Supplementary Note: Mutations in a 93-Residue Minibinder against an HNH Endonuclease Domain-Containing Protein

The target is an HNH endonuclease domain-containing protein.

Target sequence: MALLKQCSYRGCRKILRDNVKFCDYHQARFELEEKERYKEYQDRRLKDKEKKKQQQFYNSDSWKRVREAVVSDYLGIDIYEYYTTGRIVQGETVHHIIELKDNWSCRLDINNLIYLTERNHRKIHAIYDKSNKDKRIMQDKLFKIINKFQNDFII

Starting binder sequence: MSKEEKKELAKKYVEIAAEKIREFKEEKGRPVKESDVQHFYDILGEILPDMKEAGIRITLEKLRMLLEGIRKVAIGEITFEEFYEVLLEILLN

Computed backbone of the complex, before any changes:
């Protein structure tokens, strides 16, 4: 009836009765390791869903129309470049000042959008990545630049 | 600012544009193409601060007219005299 076998955990020599796979200590370790693996799987699954959601948004007709409006509102100009260096340069991409992952409800808000060169877009993202404090300072700067453009040319 | 002073500003800005376009053509050894137009937006980078100092306010529509005027004169779609008239319209209205 009682079969003796060794705990199956790597390096353990404890002898077991009751046809179990692990000793009590290594059973607890195994369960923690399984919970960690499942958590990692869930995190990857959520990341994939978020990527698909953003891809669907960028392909949507709503985004394409708002993107065209933003380009028109700024005459195709990177206004970050204008207010930092005095140069007039044509932009290439529309930047979400408050990122999609941080507030989805602002995704089509024209007041959250600015037209940039790819160089400035990458520079701004690098600043966002340094710290949450640097990110908020840069976001405030971009909103002030939009307001300054409106005051200089629209109002 | 008087009408005559605005005419002098328009002449000044045409000269800035003409010099930059001439320098580009000499460096490249060819006419300006559509793909080159971004190089000439530096003309506007000189003009806008000068206009501000003179007390001239440029609306978004006037900025659009300046960008198009610079593009057209750079590629030869309009003459420098026609560009002068664009500048004068912006400054007088």
């Amino acid at each position: 009836m009682a079969l003796l076998k060794q705990c199956s955990y790597r390096g353990c020599r404890k002898i077991l009765r009751d046809n179990v796979k692990f000793c009590d200590y290594h059973q607890a370790r195994f369960e923690l390791e399984e919970k960690e693996r499942y958590k990692e799987y869930q995190d990857r699954r959520l990341k994939d869903k978020e990527k698909k959601k953003q891809q669907q948004f960028y392909n949507s007709d709503s985004w394409k129309r708002v993107r065209e409006a933003v380009v028109s509102d700024y005459l195709g100009i990177d206004i970050y470049e204008y207010y930092t260096t005095g140069r007039i340069v044509q932009g290439e991409t529309v930047h979400h000042i408050i990122e999609l992952k941080d507030n989805w409800s602002c995704r089509l808000d024209i007041n959250n959008l600015i037209y940039l060169t790819e160089r400035n877009h990458r520079k701004i993202h690098a600043i966002y990545d340094k710290s949450n404090k640097d990110k908020r300072i840069m976001q405030d700067k971009l909103f002030k630049i939009i307001n300054k453009f409106q005051n200089d040319f629209i109002i | 600012m008087s009408k005559e002073e605005k005419k002098e500003l328009a002449k000044k800005y045409v000269e800035i544009a003409a010099e930059k376009i001439r320098e580009f053509k000499e460096e490249k050894g060819r006419p300006v193409k559509e793909s080159d137009v971004q190089h000439f937006y530096d003309i506007l980078g000189e003009i806008l601060p000068d206009m501000k100092e003179a007390g001239i306010r440029i609306t978004l529509e006037k900025l659009r007219m300046l960008l198009e005027g610079i593009r057209k004169v750079a590629i030869g779609e309009i003459t420098f005299e026609e560009f002068y008239e664009v500048l004068l319209e912006i400054l007088l209205n």

All structures and outcomes described here are computed, with binding judged from modelled complexes and the quality of their interfaces, and none has been measured.

Trial 1. The mutations Q38K, D42F and G45P, all in binder helix 2, are made in the starting design, which serves as the first baseline. The triple mutant is predicted to be severely damaging, so the baseline stands. In the baseline, Q38 packs against target V89, D42 forms a salt bridge with target R87, and G45 lightly touches G86 and I88. The model finds no reliable placement for the variant, so its new contacts cannot be read. One likely contributor is G45P, since proline fits poorly within a helix, but the three changes are not separated.

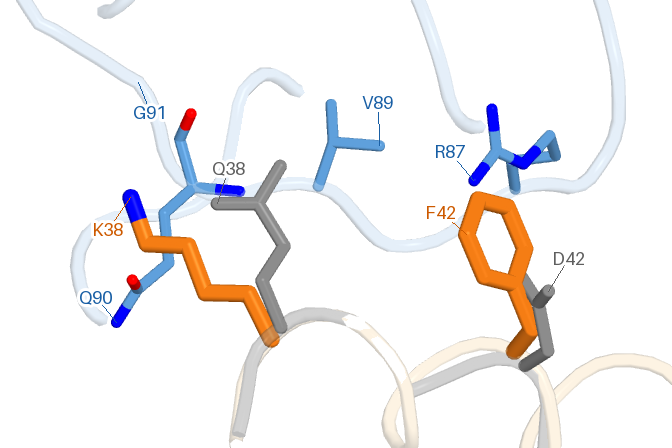
Close-up of Q38K and D42F laid onto the earlier design's pose, with the old side chains in gray, the new ones in orange and target residues R87, V89, Q90 and G91 in blue. Dashes in these pictures mark polar contacts in a single prediction; the text follows the consensus of the predictions, so the two can differ.

Trial 2. Y41H in helix 2 is combined with L60A and R64K in helix 3. The variant scores far below the baseline, which is kept. Before the change, Y41 packs on target I88 and Q90, R64 packs on L75, and L60 covers L75, F149 and I154 while its backbone hydrogen-bonds with that of F153. No trustworthy pose emerges afterwards. Alanine is probably too small to replace leucine's hydrophobic cover at position 60, although the other two mutations may share the blame.

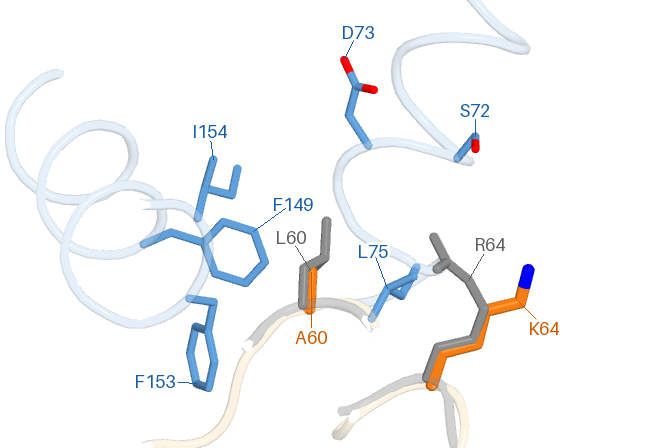
Close-up of L60A and R64K laid onto the earlier design's pose, with target residues S72, D73, L75, F149, F153 and I154.

Trial 3. This trial joins D42S and L48Q in helix 2 with I58R in the loop that follows. It is predicted to be strongly damaging and is not carried forward. D42 pairs with target R87 in the baseline, L48 packs on Y82, and I58 makes only slight contact with D152 and F153. The variant's interface is not modelled with confidence. A plausible reason is that two hydrophobic side chains, L48 and I58, give way to polar or charged ones, but no single mutation can be held responsible.

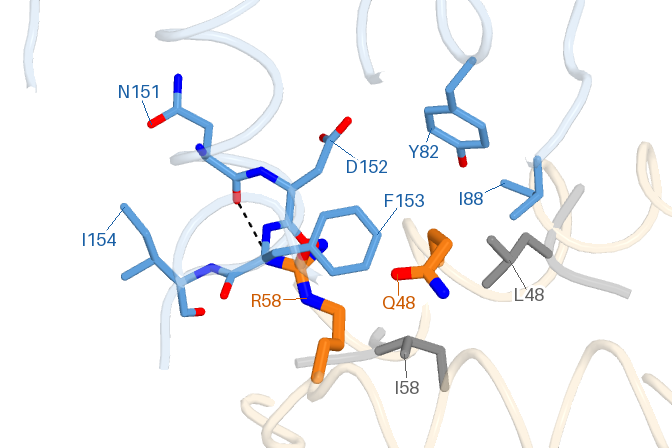
Close-up of I58R and L48Q, with target residues Y82, I88, N151, D152, F153 and I154.

Trial 4. The pair is T59H, in the loop before helix 3, and L63Q, within helix 3. It scores far below the baseline, which remains in place. T59 merely grazes target F153, whereas L63 packs on both L75 and F153. The variant has no dependable pose to compare. Glutamine's polar side chain is likely a poor substitute for leucine between these two hydrophobic target residues, though T59H is not tested separately.

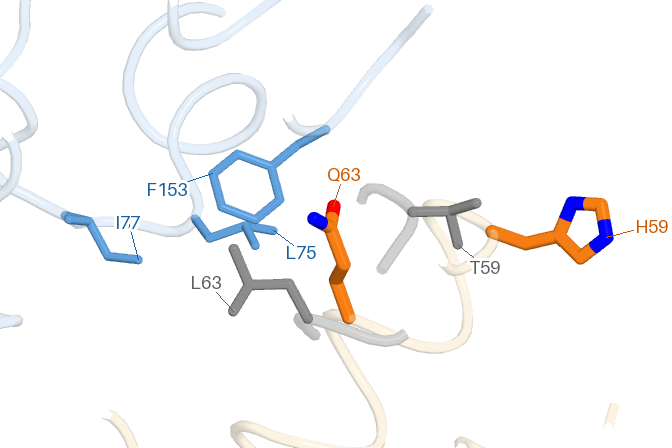
Close-up of L63Q and T59H laid onto the earlier design's pose, with target residues L75, I77 and F153.

Trial 5. Three aromatic residues enter together: D42F in helix 2, and L60Y and R64F in helix 3. The combination is predicted to be highly damaging, and the baseline is unchanged. It replaces the D42 salt bridge with target R87, the L60 packing on L75, F149 and I154, and the R64 packing on L75. The model does not settle on a binding arrangement. Three bulky rings may simply fit badly, but which one matters most is unknown.

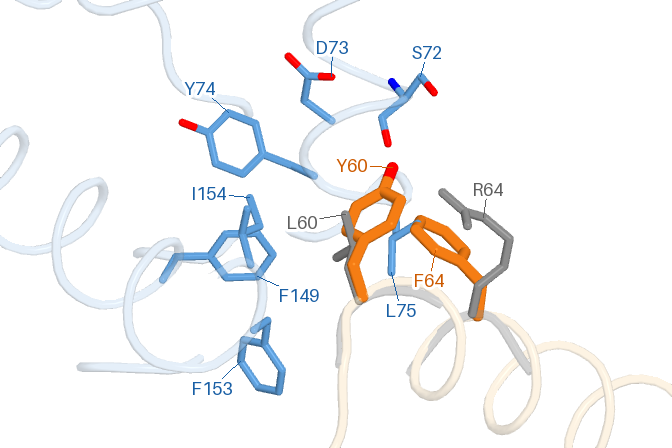
Close-up of L60Y and R64F laid onto the earlier design's pose, with target residues S72, D73, Y74, L75, F149, F153 and I154.

Trial 6. A18K in helix 1 is paired with G45D in helix 2. The double mutant scores above the baseline and becomes the new one. Position 18 has no steady target contact before or after, while D45 now packs on target I88, which G45 only brushed. Elsewhere, V37 packs on Q90, and the Y41 side chain gains hydrogen bonds to the backbone of L75 and G76. The D42 salt bridge with R87 disappears, as do the L48 contact with Y82 and the L67 contact with L75. The new polar contacts at Y41 may explain the gain, but the two mutations are not separated.

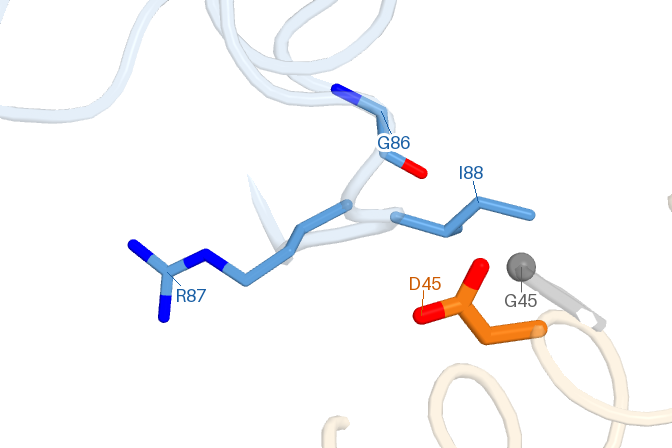
Close-up of G45D, with target residues G86, R87 and I88.

Trial 7. V37T and Y41E in helix 2 are tested with L63W in helix 3. They are predicted to be severely damaging together, so the baseline from trial 6 is retained. There, V37 packs on target Q90, L63 on L75 and F153, and Y41 on G76, I77, I88 and Q90 in addition to its hydrogen bonds to the backbone of L75 and G76. The new contacts are unresolved. Glutamate probably suits this site poorly, because it puts a negative charge where an aromatic ring met I77 and I88. The other two changes remain possible contributors.

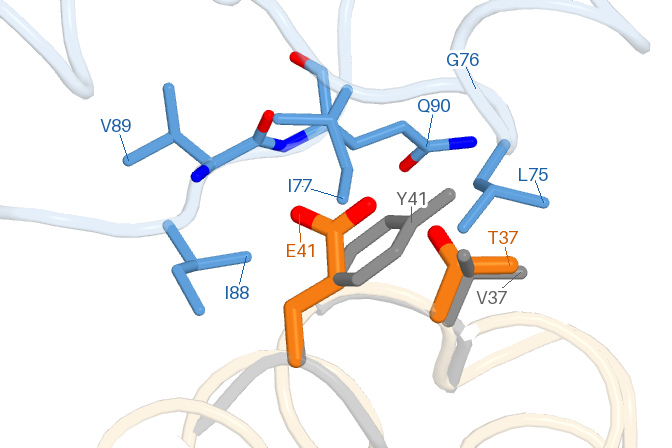
Close-up of Y41E and V37T laid onto the earlier design's pose, with target residues L75, G76, I77, I88, V89 and Q90.

Trial 8. R30G, in the loop after helix 1, accompanies L60R at the start of helix 3. The variant scores far below the baseline and is dropped. Residue 30 has no steady target contact in either form. R60 still packs on target L75 and F149, but the packing on F153 and the backbone-to-backbone hydrogen bond with F153 are gone. L67 gains a contact with L75, while V37 loses Q90 and Y41 loses its hydrogen bonds to L75 and G76. These lost hydrogen bonds may account for the drop, but whether G30 or R60 causes them is unclear.

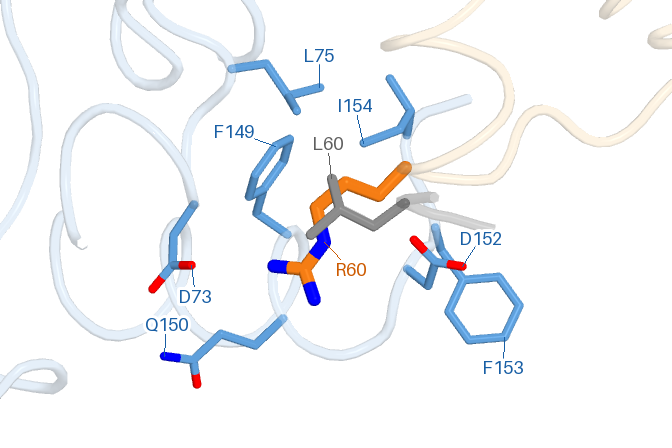
Close-up of L60R, with target residues D73, L75, F149, Q150, D152, F153 and I154.

Trial 9. Q38M in helix 2 and R57E in the following loop are introduced. The result is predicted to be strongly damaging, and the baseline holds. The Q38 side chain hydrogen-bonds to the backbone of target I88 and Q90, while R57 only lightly meets N151. No reliable pose is available for the pair. Methionine lacks glutamine's amide and so cannot be expected to replace those hydrogen bonds, though the charge reversal at position 57 could also contribute.

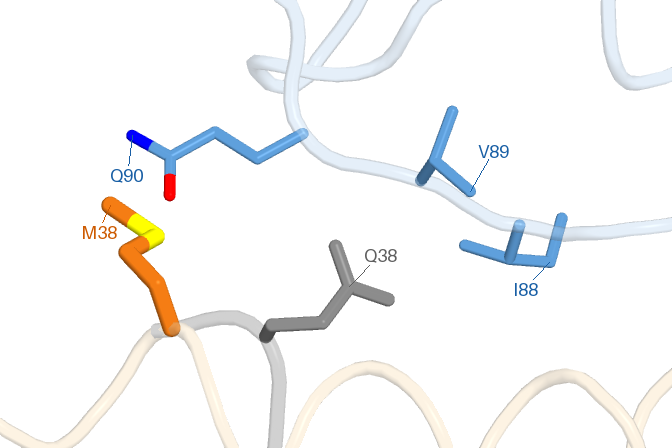
Close-up of Q38M, with target residues I88, V89 and Q90.

Trial 10. Both mutations, Y41L and L44N, lie in helix 2. Together they score far below the baseline, which is not replaced. Y41 hydrogen-bonds to the backbone of target L75 and G76 and packs on G76, I77, I88 and Q90; L44 packs on I88. The variant's contacts cannot be assigned. Leucine keeps hydrophobic character at position 41 but has no hydroxyl for hydrogen bonding, which is a likely cost, while L44N puts a polar group against I88.

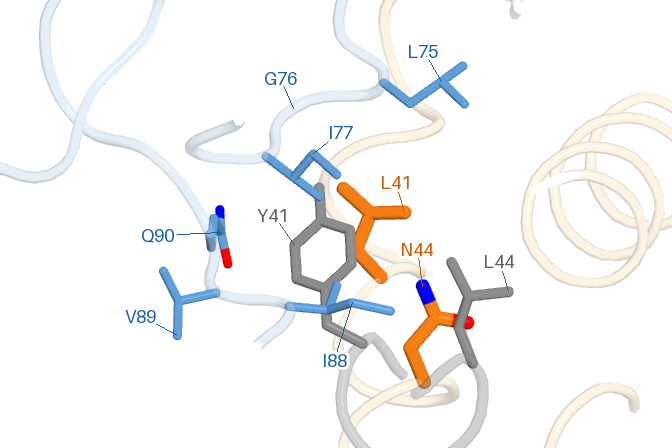
Close-up of Y41L and L44N, with target residues L75, G76, I77, I88, V89 and Q90.

Trial 11. L44Y in helix 2 is made alongside R57I in the loop. This pair is predicted to be severely damaging, leaving the baseline as it was. L44 packs on target I88, and R57 has only a faint contact with N151. The model gives no clear view of either replacement. Tyrosine may be too large where leucine meets I88, but the loss of positive charge at position 57 is an equally untested explanation.

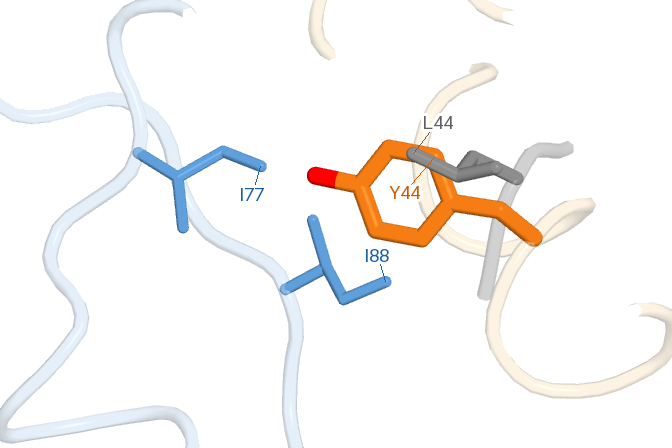
Close-up of L44Y laid onto the earlier design's pose, with target residues I77 and I88.

Trial 12. D45G and P49K in helix 2 are combined with R57K in the loop; the first restores the original glycine. The triple mutant is predicted to be advantageous and becomes the baseline. G45 returns to a light touch on target I88, and position 49 has no steady contact before or after. K57, however, hydrogen-bonds to the backbone of N151 and packs on D152. Its positive charge beside an acidic residue is a reasonable explanation, although the other mutations are not excluded.

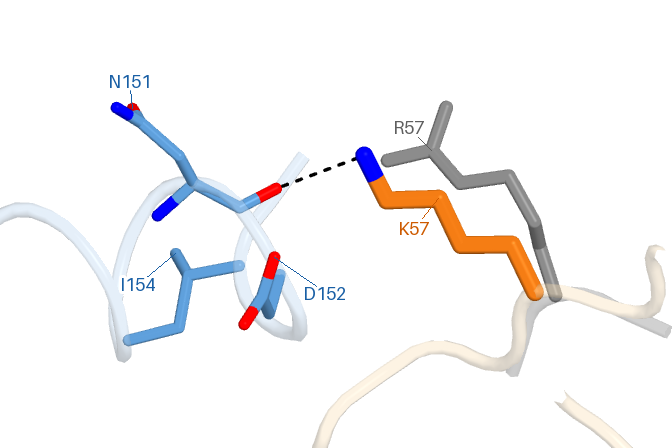
Close-up of R57K, with target residues N151, D152 and I154.

Trial 13. K57H and T59Y in the loop are joined by L63R in helix 3. The variant scores far below the baseline and is set aside. It alters the K57 contacts with target N151 and D152, the slight T59 contacts with F153 and I155, and the L63 packing on L75 and F153. The replacement interface is not confidently modelled. Placing a charged arginine where leucine meets L75 and F153 is a probable fault, but not an isolated one.

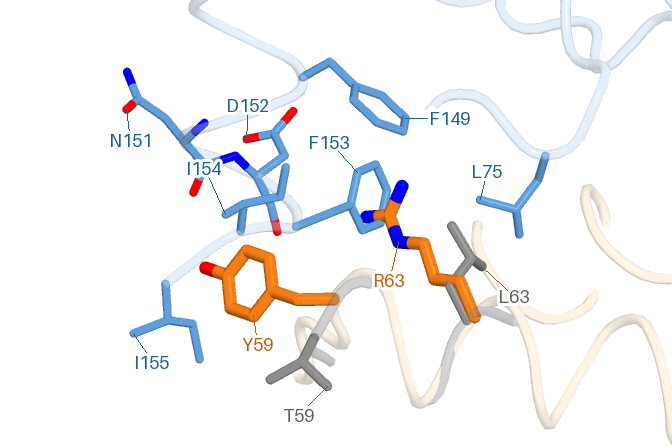
Close-up of L63R and T59Y laid onto the earlier design's pose, with target residues L75, F149, N151, D152, F153, I154 and I155.

Trial 14. Q38M appears again in helix 2, now with K52F near the end of that helix. The pair is predicted to be highly damaging, and the baseline persists. Q38 hydrogen-bonds to the backbone of target I88 and Q90 and packs on V89; K52 has no steady target contact. The mutant pose is unresolved. As in trial 9, methionine cannot be expected to supply the amide's hydrogen bonds, though K52F may have an effect of its own.

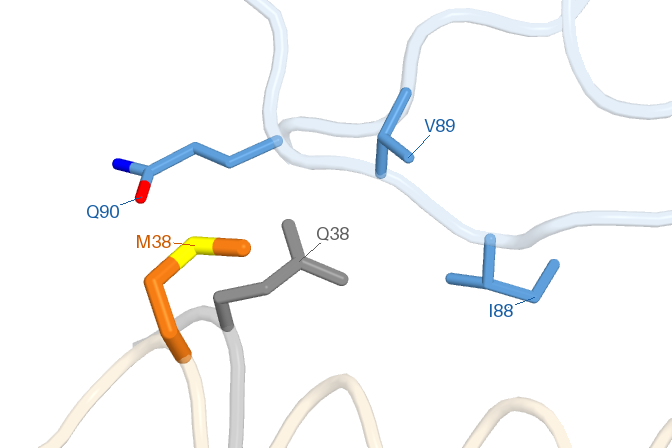
Close-up of Q38M, with target residues I88, V89 and Q90.

Trial 15. D42I in helix 2 is paired with T59L in the loop. It scores plainly below the baseline, which is kept, though the fall is smaller than in trial 14. D42 has only a weak contact with target I88, and I42 has no steady one. L59 retains a light touch on F153 but loses the one on I155. These small differences do not clearly explain the result.

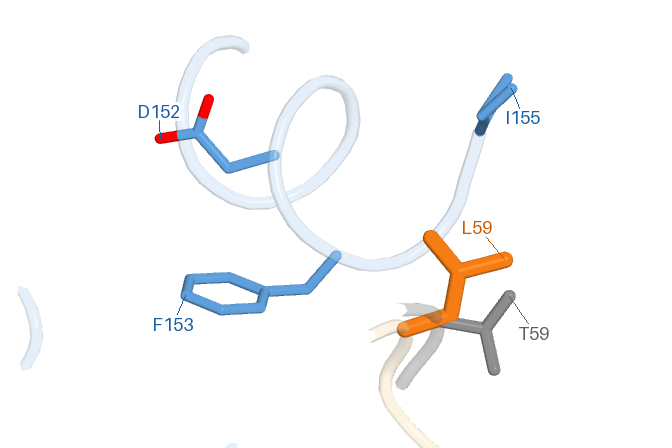
Close-up of T59L, with target residues D152, F153 and I155.

Trial 16. K33S, in the loop after helix 1, is combined with L60R in helix 3. The variant scores above the baseline and replaces it. Residue 33 has no steady target contact in either form. The R60 side chain hydrogen-bonds to the backbone of target D73 and F153 and packs on L75, F149, F153 and I155, while its own backbone bonds with that of I154 instead of F153. I58 gains packing on F153, T59 on I154 and L63 on F149, whereas K57 loses N151 and D152. Arginine's length and polar end may allow this mixture of contacts. Trial 8 shows that L60R does not succeed in every setting; its partner and baseline were different there.

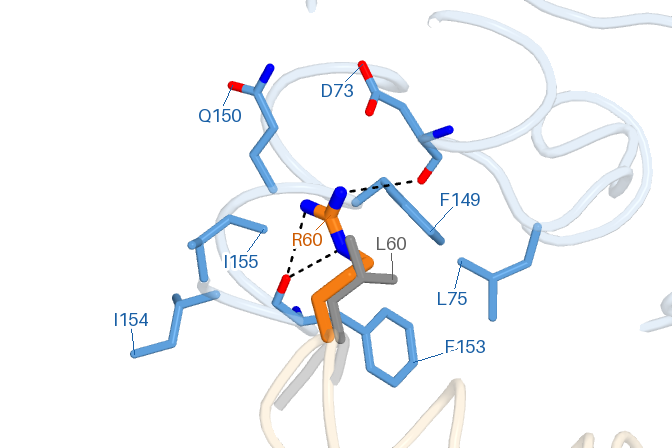
Close-up of L60R, with target residues D73, L75, F149, Q150, F153, I154 and I155.

The best design overall is the trial 16 variant, predicted to score far above the starting design. It differs from the start by A18K, K33S, P49K, R57K and L60R.

Final binder sequence: MSKEEKKELAKKYVEIAKEKIREFKEEKGRPVSESDVQHFYDILGEILKDMKEAGIKITREKLRMLLEGIRKVAIGEITFEEFYEVLLEILLN

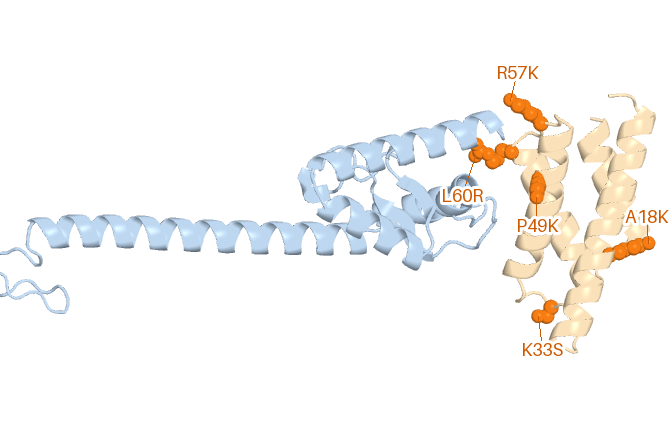
The whole final complex, with the target in pale blue, the binder in pale orange and the side chains that differ from the start as orange spheres.

What this target wants from a binder, as far as the predictions favor anything, is a helix 2 that meets target residues 75–77 and 88–90 and a helix 3 that meets L75 and the 149–155 segment. At position 41, tyrosine is favored for combining an aromatic surface with a hydrogen-bonding group; histidine, glutamate and leucine all appear in failed combinations. At position 38, glutamine suits the exposed backbone of I88 and Q90, and neither lysine nor methionine is supported. Position 63 favors leucine against L75, F149 and F153, since polar, charged and bulkier replacements all occur in damaging sets. Position 60 seems to need reach: arginine can work, but it depends on context, while alanine and tyrosine fare badly in company. R64, which packs on L75 and finally hydrogen-bonds to the backbone of S72, is best kept, as lysine and phenylalanine appear only in failed sets. At position 57, lysine is acceptable, but its contacts with N151 and D152 are not essential, because the final design lacks them. The D42 salt bridge with R87 is likewise dispensable, although no replacement tested at position 42 helps. The predictions advise against proline at position 45, and against polar substitutions where leucine meets the target's hydrophobic residues. Because every trial combines mutations, these remain preferences rather than proven single-residue effects.